Editing a nanobody against a PqqD family protein

The target was an HPr-rel-A system PqqD family protein from Bacteroidota, possibly a single domain of it.

Target sequence: MKINENLAISESGFLFNPSTGESFTVNPIGAEIIELMKEGKTEAEISEKIIKSYEVDIKTLQKDLHDFSEILRHHQLLDQYEETKN

Starting nanobody: QVQLVESGGGLVQAGGSLRLSCAVSGRTLYITALGWFRQAPGKEREFVAGIAVLAGETYVADSAKGRFTISRDNAKNSVYLQMDSLKPEDTALYYCAALRSMITRLSELGGEYDYWGQGTQVTVSS

The predicted pose of the binder on its target:
Amino acid sequence: MKINENLAISESGFLFNPSTGESFTVNPIGAEIIELMKEGKTEAEISEKIIKSYEVDIKTLQKDLHDFSEILRHHQLLDQYEETKN
Amino acid sequence: QVQLVESGGGLVQAGGSLRLSCAVSGRTLYITALGWFRQAPGKEREFVAGIAVLAGETYVADSAKGRFTISRDNAKNSVYLQMDSLKPEDTALYYCAALRSMITRLSELGGEYDYWGQGTQVTVSS
């Protein structure tokens, strides 16, 4: 999965999607997850990094990461191409 | 999992000031915003002010603009509502609240929150 390249994220956790005109705020862990997605990290790599930095169990994190990704997709903050491009 | 404890309410004369405090504890990992709401007898609970926990931006309802200021002290895990120029219509039970999400649309910061304190009473006399 990949963050929409038109998405602007500030260091203060403000997000703007110019395609939809919608603005968002993220909390600190949400901002870190988005930065890892921008770096092309896989869900497994993101989970491993987050578990080292925060007191959260892996099963809870995996569910929350999935839910977070679905919220991002719903608001058109992810690219549609999760799979092979032709 | 998040606990919110309000304090600082009381009786004050019209035109006076009060500062409400909210101690925030527990699992705050997924909190995006903290806010103050109020409910007068016989009325629906209404949004007063909110603050985004990372961005620090504040949002104040029209009824409180210019009179109330929300702020946060990260070191003390506390949120404050400074209320100035108080009016009798500000009489209400004031609640501290937290919004559980890692991301939220800015238009939803005045909406429903997920965790609530028990409230602190503010009474403004003539």
């Amino acid at each position: 999965m990949k963050i929409n390249e038109n998405l602007a994220i500030s260091e203060s956790g403000f997000l703007f999607n110019p395609s939809t005109g919608e603005s968002f705020t993220v909390n600190p862990i949400g901002a870190e997850i988005i930065e890892l997605m921008k770096e092309g990290k896989t869900e497994a790599e993101i989970s491993e990094k987050i578990i080292k930095s925060y007191e959260v169990d892996i099963k809870t994190l995996q569910k929350d990461l999935h839910d977070f990704s679905e919220i991002l997709r719903h608001h058109q903050l992810l690219d549609q191409y999760e799979e092979t491009k032709n | 999992q998040v606990q919110l404890v309000e304090s600082g309410g009381g009786l004050v004369q019209a035109g006076g000031s009060l500062r409400l405090s909210c101690a925030v504890s527990g699992r705050t990992l997924y909190i995006t915003a903290l806010g103050w709401f109020r409910q007068a007898p016989g009325k629906e609970r209404e949004f007063v002010a909110g603050i985004a926990v990372l961005a620090g931006e504040t949002y104040v309802a029209d009824s409180a603009k210019g009179r109330f200021t929300i702020s946060r002290d990260n070191a003390k895990n506390s949120v404050y509502l400074q209320m100035d120029s108080l009016k009798p219509e500000d009489t209400a039970l004031y609640y501290c609240a937290a919004l559980r999400s890692m991301i939220t649309r800015l238009s939803e910061l005045g909406g429903e929150y997920d965790y609530w304190g028990q409230g602190t009473q503010v009474t403004v006399s003539s």

The target site ran along a strand from Ser23 to Val26 and past Asn27, flanked by helices bearing Ile29, Ile33, Asp64, Phe68 and Ile71. Numbering is sequential along each chain, without an antibody scheme. Structures were modelled, and the effects of edits were inferred from computed interfaces rather than measured. Each round edited the best nanobody so far, called the parent.

Round 1. L29F/A33V/A52G/M102F spanned all three CDRs. Leu29 had touched target Ile29, Tyr54 and Val56, Ala33 nothing consistently, and Ala52 target Thr25. Met102 had lain against target Asn27, Ile29, Ile33, Asp64 and Phe68. The mutant was predicted to bind more tightly and became the parent. Phe102 added target Gly30 while keeping a backbone hydrogen bond to Asn27, Phe29 lost target Val56, and Val33 and Gly52 grazed target Thr25. A ring may have filled the largely nonpolar pocket between the helices better, though no edit was isolated.

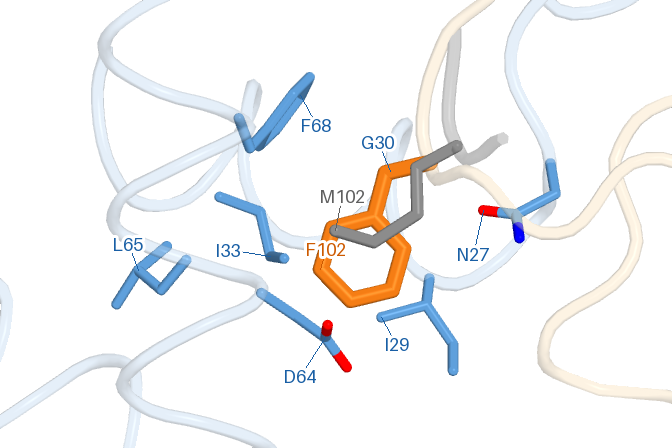
M102F near target Ile29, Gly30, Ile33 and Phe68, with the old side chain gray, the new one orange and target residues blue. Throughout, dashed lines are the polar contacts of just the one model drawn; the description keeps to bonds found in a majority of the models.

Round 2. T32R/L106V altered Thr32, which had touched target Thr25 through Asn27, and Leu106 in CDR3, which had covered target Phe14 and Ser23 through Thr25. Predicted binding deteriorated sharply, and the parent stayed. Arg32 kept the same partners, Val106 lost target Thr25, and several nanobody contacts with target Asn27 disappeared. Crowding by arginine or valine's shorter reach could have been responsible.

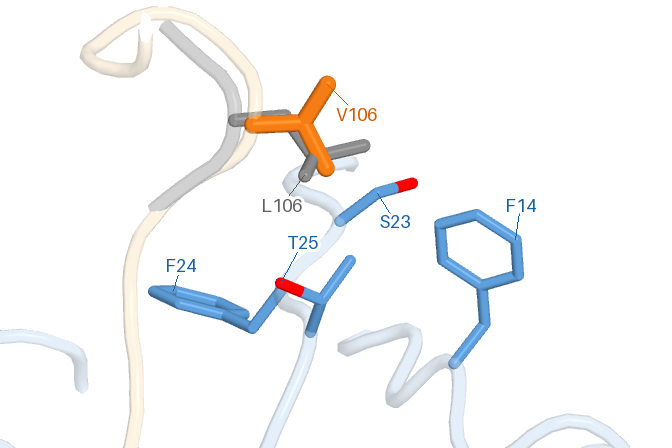
L106V beside target Phe14, Ser23, Phe24 and Thr25.

Round 3. F29M/A55Q replaced Phe29 in CDR1, which had rested on target Ile29 and Tyr54, and Ala55 in CDR2, which had met target Ser12. The computed effect on binding was about nil, so neither edit was kept. Met29 lost target Tyr54, and Gln55 only brushed target Ser12 and Gly13, suggesting that the lost contacts mattered little.

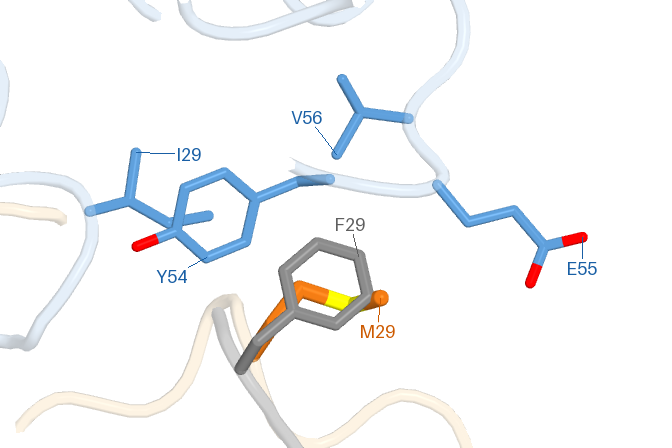
F29M beside target Ile29, Tyr54 and Val56.

Round 4. I31V/F102I changed Ile31, which had skimmed target Asn27, and the pocket residue Phe102. The mutant was expected to bind less tightly than the parent and was dropped. Val31 behaved much as before, but Ile102 lost target Ile29, Gly30 and Ile33. The smaller, branched side chain probably left part of the pocket empty.

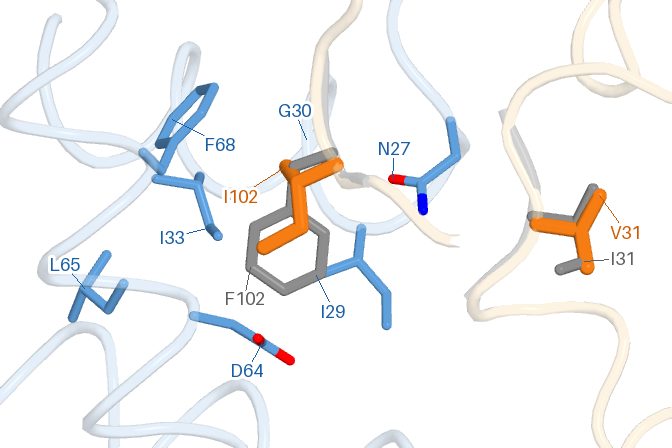
F102I and I31V with target Asn27, Ile29, Ile33 and Phe68.

Round 5. Y59E/R105P replaced Tyr59 in CDR2, which had grazed target Thr25, and Arg105 in CDR3, which had formed a salt bridge with target Glu22 and touched Phe24 and His75. Predicted binding improved, and this became the parent. Glu59 made no lasting contact, while nanobody Glu57 reached target Phe14. Pro105 gave up the salt bridge but kept both rings as partners. Proline may have stiffened the loop in a useful shape, although the two effects were not separated.

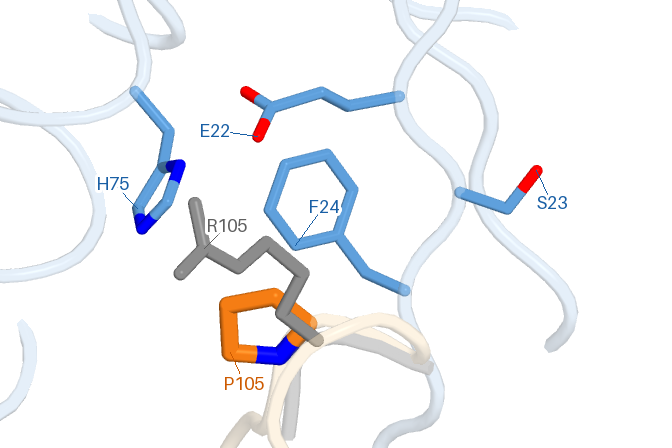
R105P near target Glu22, Phe24 and His75.

Round 6. F102L/P105R changed the pocket's Phe102 and Pro105, which had leaned on target Phe24 and His75. The predicted effect on binding was unfavorable, and the parent stood. Arg105 recovered the bridge to target Glu22, but Leu102 lost target Gly30 and Ile33, and two CDR1 backbone bonds to target Asn27 went. The salt bridge apparently could not offset the other changes.

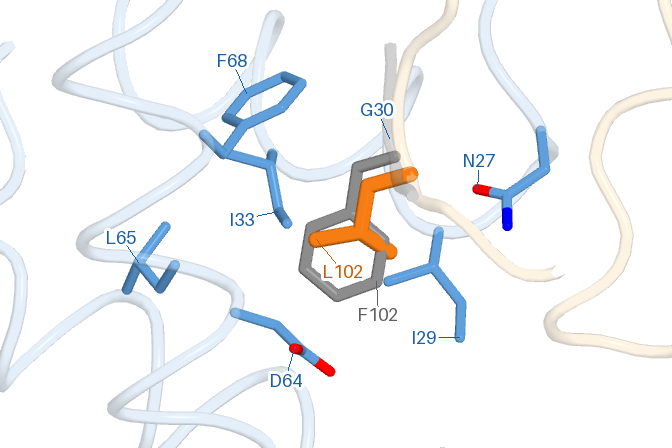
F102L among target Ile29, Gly30, Ile33 and Phe68.

Round 7. Y30I/A55L altered Tyr30, whose backbone had bonded to target Asn27, and Ala55, beside target Ser12. The mutant was predicted to bind about as well as the parent, which was retained. Ile30 only brushed target Asn27, while Leu55 reached target Gly13 and Phe14. Small gains and losses may have cancelled.

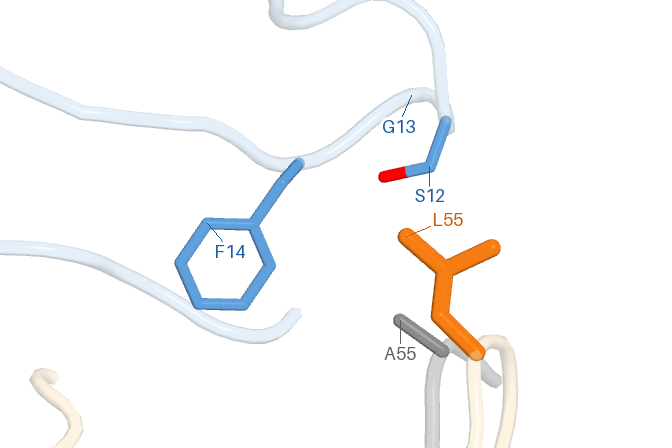
A55L beside target Ser12, Gly13 and Phe14.

Round 8. F29S/G52Y/F102L/T104I changed Phe29, on target Ile29 and Tyr54, Gly52, near target Thr25, Phe102 in the pocket, and Thr104, backbone-paired with target Thr25. Modelled binding weakened, and the edits were discarded. Ser29 kept only glancing contacts, Tyr52 met target Phe14 and Thr25, and Ile104 kept its pairing. Leu102 retained all of phenylalanine's partners this time, so the cost may have lain in looser CDR1 and CDR2 contact with target Asn27.

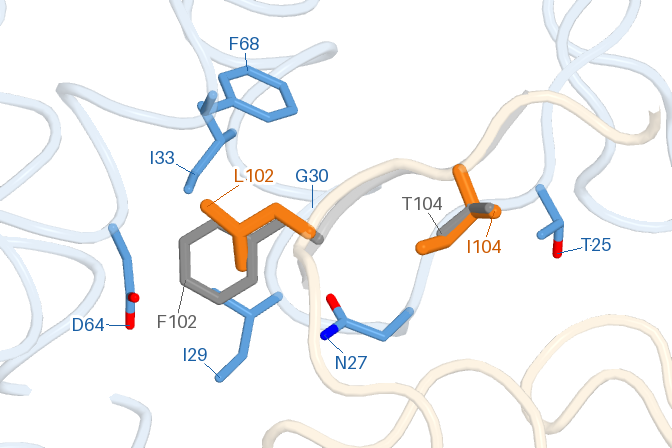
F102L and T104I near target Thr25, Asn27, Ile33 and Phe68.

Round 9. Y30W/F102S/P105I/S107A replaced Tyr30 at target Asn27, Phe102 in the pocket, Pro105 on target Phe24 and His75, and Ser107, which had no regular partner. The computed effect on binding was strongly unfavorable, so the parent stayed. Trp30 added target Ile29 and Asp64, while Ile105 and Ala107 matched their predecessors' contacts. Ser102 kept its backbone bond but lay against target Phe68 alone. A small polar residue in a nonpolar pocket seemed the likeliest cause.

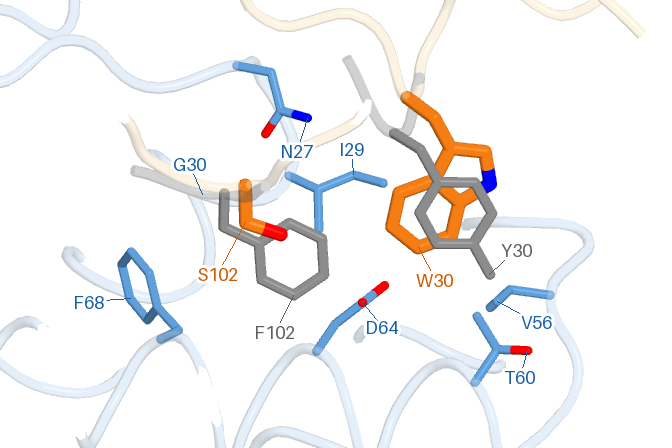
F102S and Y30W near target Ile29, Asp64 and Phe68.

Round 10. F29W/F102I exchanged Phe29, against target Ile29 and Tyr54, and Phe102, between the target helices. The mutant was expected to bind far less tightly and was set aside. Trp29 added target Glu55, but Ile102 shed the same partners as in round 4. The steeper decline hinted that tryptophan's bulk carried its own cost.

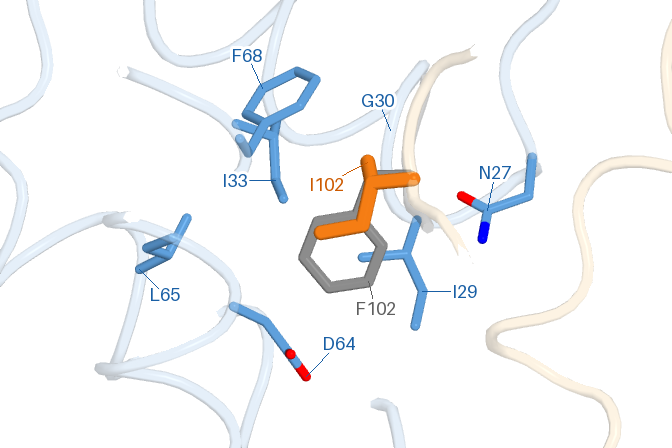
F102I among target Ile29, Ile33, Asp64 and Phe68.

Round 11. G52L/F102R changed Gly52, which had skimmed target Thr25, and the pocket's Phe102. Predicted binding fell steeply, and the parent remained. Leu52 settled against target Thr25. Arg102 formed a salt bridge with target Asp64 but lost Ile29, Gly30 and Ile33, and two CDR1 backbone bonds to target Asn27 broke. Charge pairing was probably a poor substitute for nonpolar packing, though leucine may also have crowded the strand.

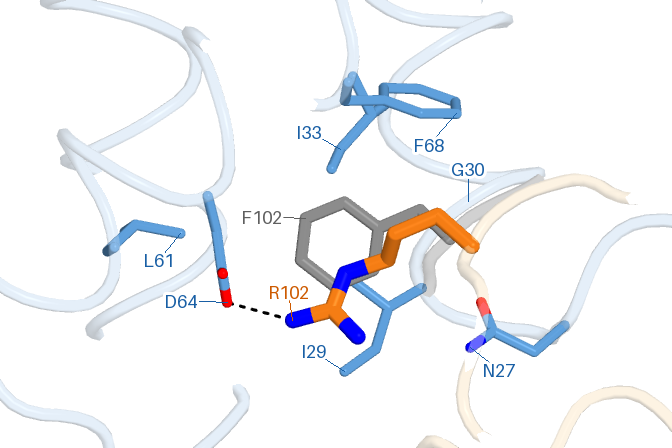
F102R near target Ile29, Ile33, Asp64 and Phe68.

Round 12. F29L/G52A/A55G/F102M altered Phe29 on target Ile29 and Tyr54, Gly52 by target Thr25, Ala55 on target Ser12, and Phe102 in the pocket. The modelled effect on binding was unfavorable, and nothing was carried forward. Leu29 kept its partners, Ala52 touched target Thr25, Gly55 made a backbone bond to target Ser12, and Met102 lost target Gly30. Three edits were reversions, which supported round 1 without showing which change mattered.

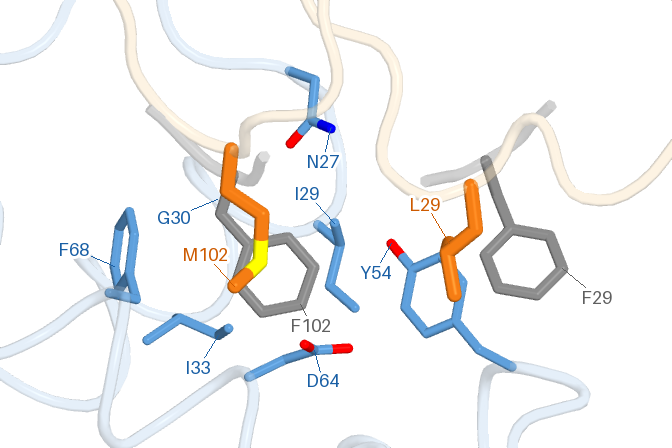
F102M and F29L near target Ile29, Gly30, Tyr54 and Phe68.

Round 13. I103M/P105E replaced Ile103 in CDR3, which had nestled among target Phe24, Val26, Phe68 and Ile71, and Pro105, on target Phe24 and His75. The mutant was predicted to bind much like the parent, which was kept. Met103 traded target Ile71 for Leu72 and Leu77, and Glu105 sat close to the like-charged target Glu22. Either both were tolerated, or added nonpolar contact offset some repulsion.

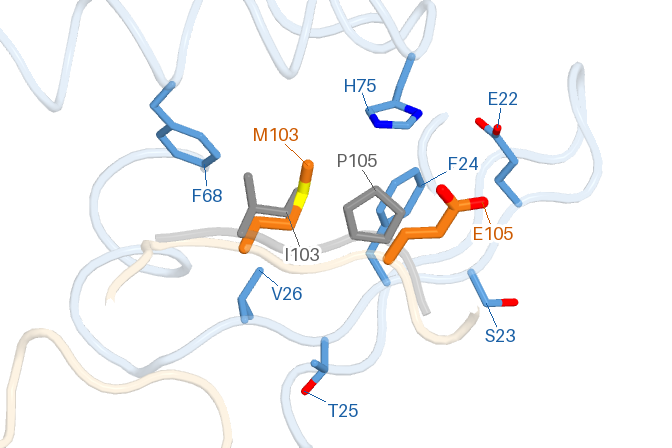
I103M and P105E near target Glu22, Phe24, Val26 and Phe68.

Round 14. I31G/A55L/F102L/I103P changed Ile31, backbone-bonded to target Asn27, Ala55 at target Ser12, and Phe102 and Ile103, which had flanked target Phe68. Predicted binding dropped sharply, and the parent stayed. No reliable binding arrangement emerged, so contacts could not explain the result. Proline might have distorted the CDR3 stretch that paired with the target strand.

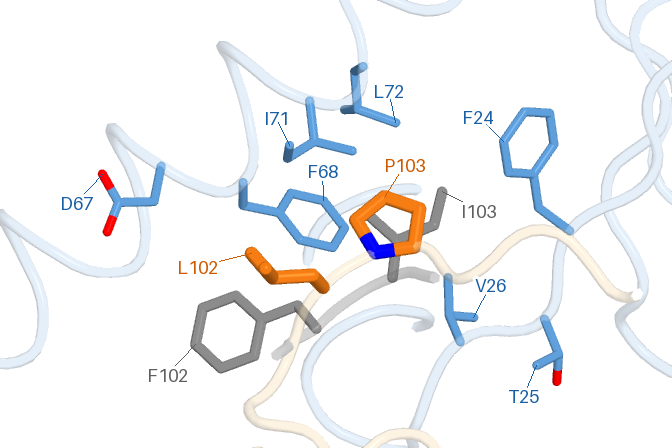
I103P and F102L with target Phe24, Val26, Phe68 and Ile71.

Round 15. L54G/A55G altered two CDR2 neighbors: Leu54, which had touched target Val26, Asn27 and Pro28, and Ala55, on target Ser12. The computed effect on binding was favorable, and the mutant became the parent. Gly55 had no steady partner, but Gly54 bonded to the backbone of target Ser12, and the backbone of nanobody Val53 bonded to target Thr25. Glycine's flexibility probably let the loop trade side-chain packing for hydrogen bonds.

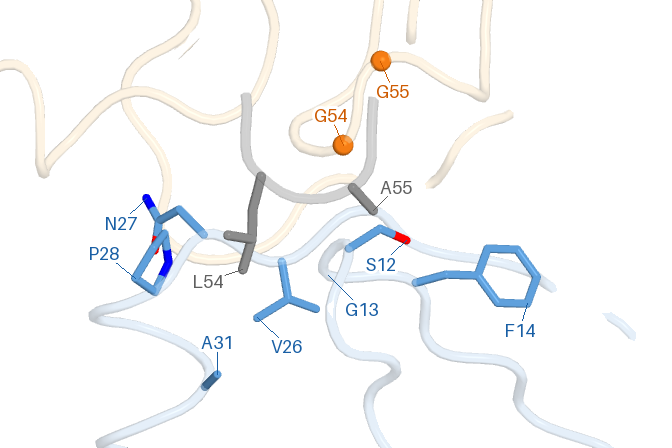
L54G and A55G near target Ser12, Val26, Asn27 and Pro28.

Round 16. Y30W/G52D/S101P/F102Y changed Tyr30, now on target Val56 and hydrogen-bonded to Asp64, Gly52 near target Thr25, Ser101, backbone-bonded to target Asn27, and the pocket's Phe102. The mutant was expected to bind much more weakly and was dropped. Its placement was too uncertain to assign contacts. Backbone strain from proline, or burial of the new carboxylate or hydroxyl, were possible causes.

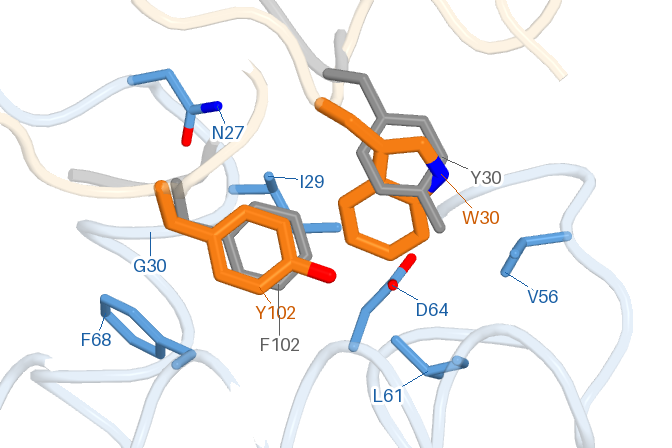
F102Y and Y30W with target Ile29, Val56, Asp64 and Phe68.

Round 17. I103V/L106P replaced Ile103, among target Phe24, Val26, Phe68 and Ile71, and Leu106, which had covered target Phe14 and Thr25 and paired with the Ser23 backbone. Modelled binding deteriorated greatly, and the parent stood. Val103 kept all its partners, but Pro106 touched only target Phe24 and His75, and both new CDR2 hydrogen bonds vanished. Proline lacks an amide hydrogen, which probably explained the lost pairing with target Ser23.

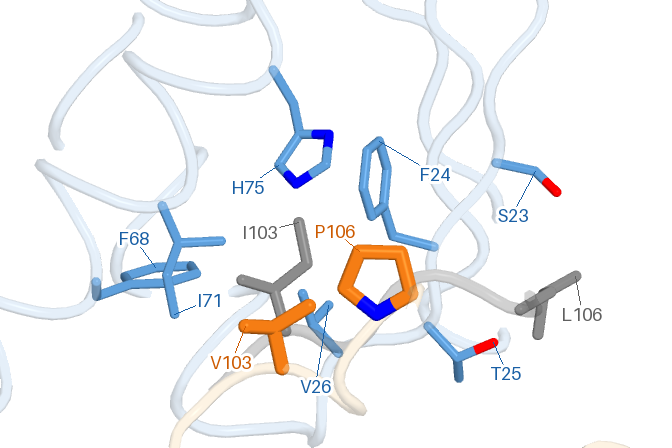
I103V and L106P near target Ser23, Phe24, Val26 and His75.

The best design came from round 15 and carried L29F/A33V/A52G/L54G/A55G/Y59E/M102F/R105P. Its interface was confidently modelled, and it was predicted to bind far better than the starting nanobody.

Final nanobody: QVQLVESGGGLVQAGGSLRLSCAVSGRTFYITVLGWFRQAPGKEREFVAGIGVGGGETEVADSAKGRFTISRDNAKNSVYLQMDSLKPEDTALYYCAALRSFITPLSELGGEYDYWGQGTQVTVSS

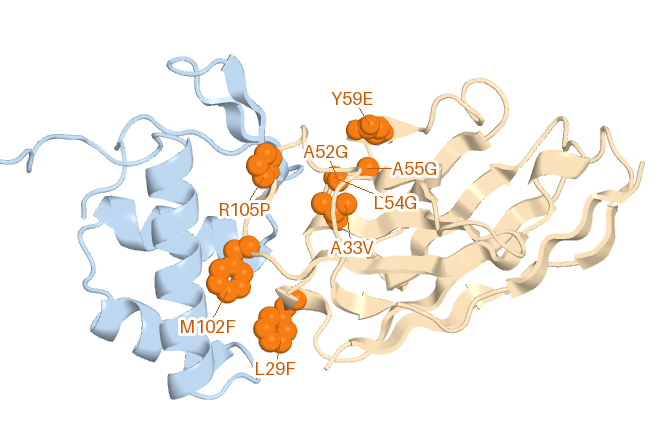
The final complex, with the target pale blue, the nanobody pale orange and side chains that differ from the start as orange spheres.

The predictions favored a CDR3 whose positions 102, 104 and 106 paired backbone to backbone with target Asn27, Thr25 and Ser23. Along it, they favored phenylalanine at 102 for the helical pocket, a nonpolar isoleucine or methionine at 103, and leucine at 106 over target Phe14. Proline suited 105, where no salt bridge was needed. In CDR2, glycines at 54 and 55 were favored together, while CDR1 contributed backbone bonds to target Asn27 and tolerated some side-chain variation at 29 and 30.

Since edits always came in groups, the cautions remained inferences. The predictions disfavored designs that replaced nanobody Phe102, particularly with polar or charged residues, put proline at 101, 103 or 106, or added bulk at 32 or 52.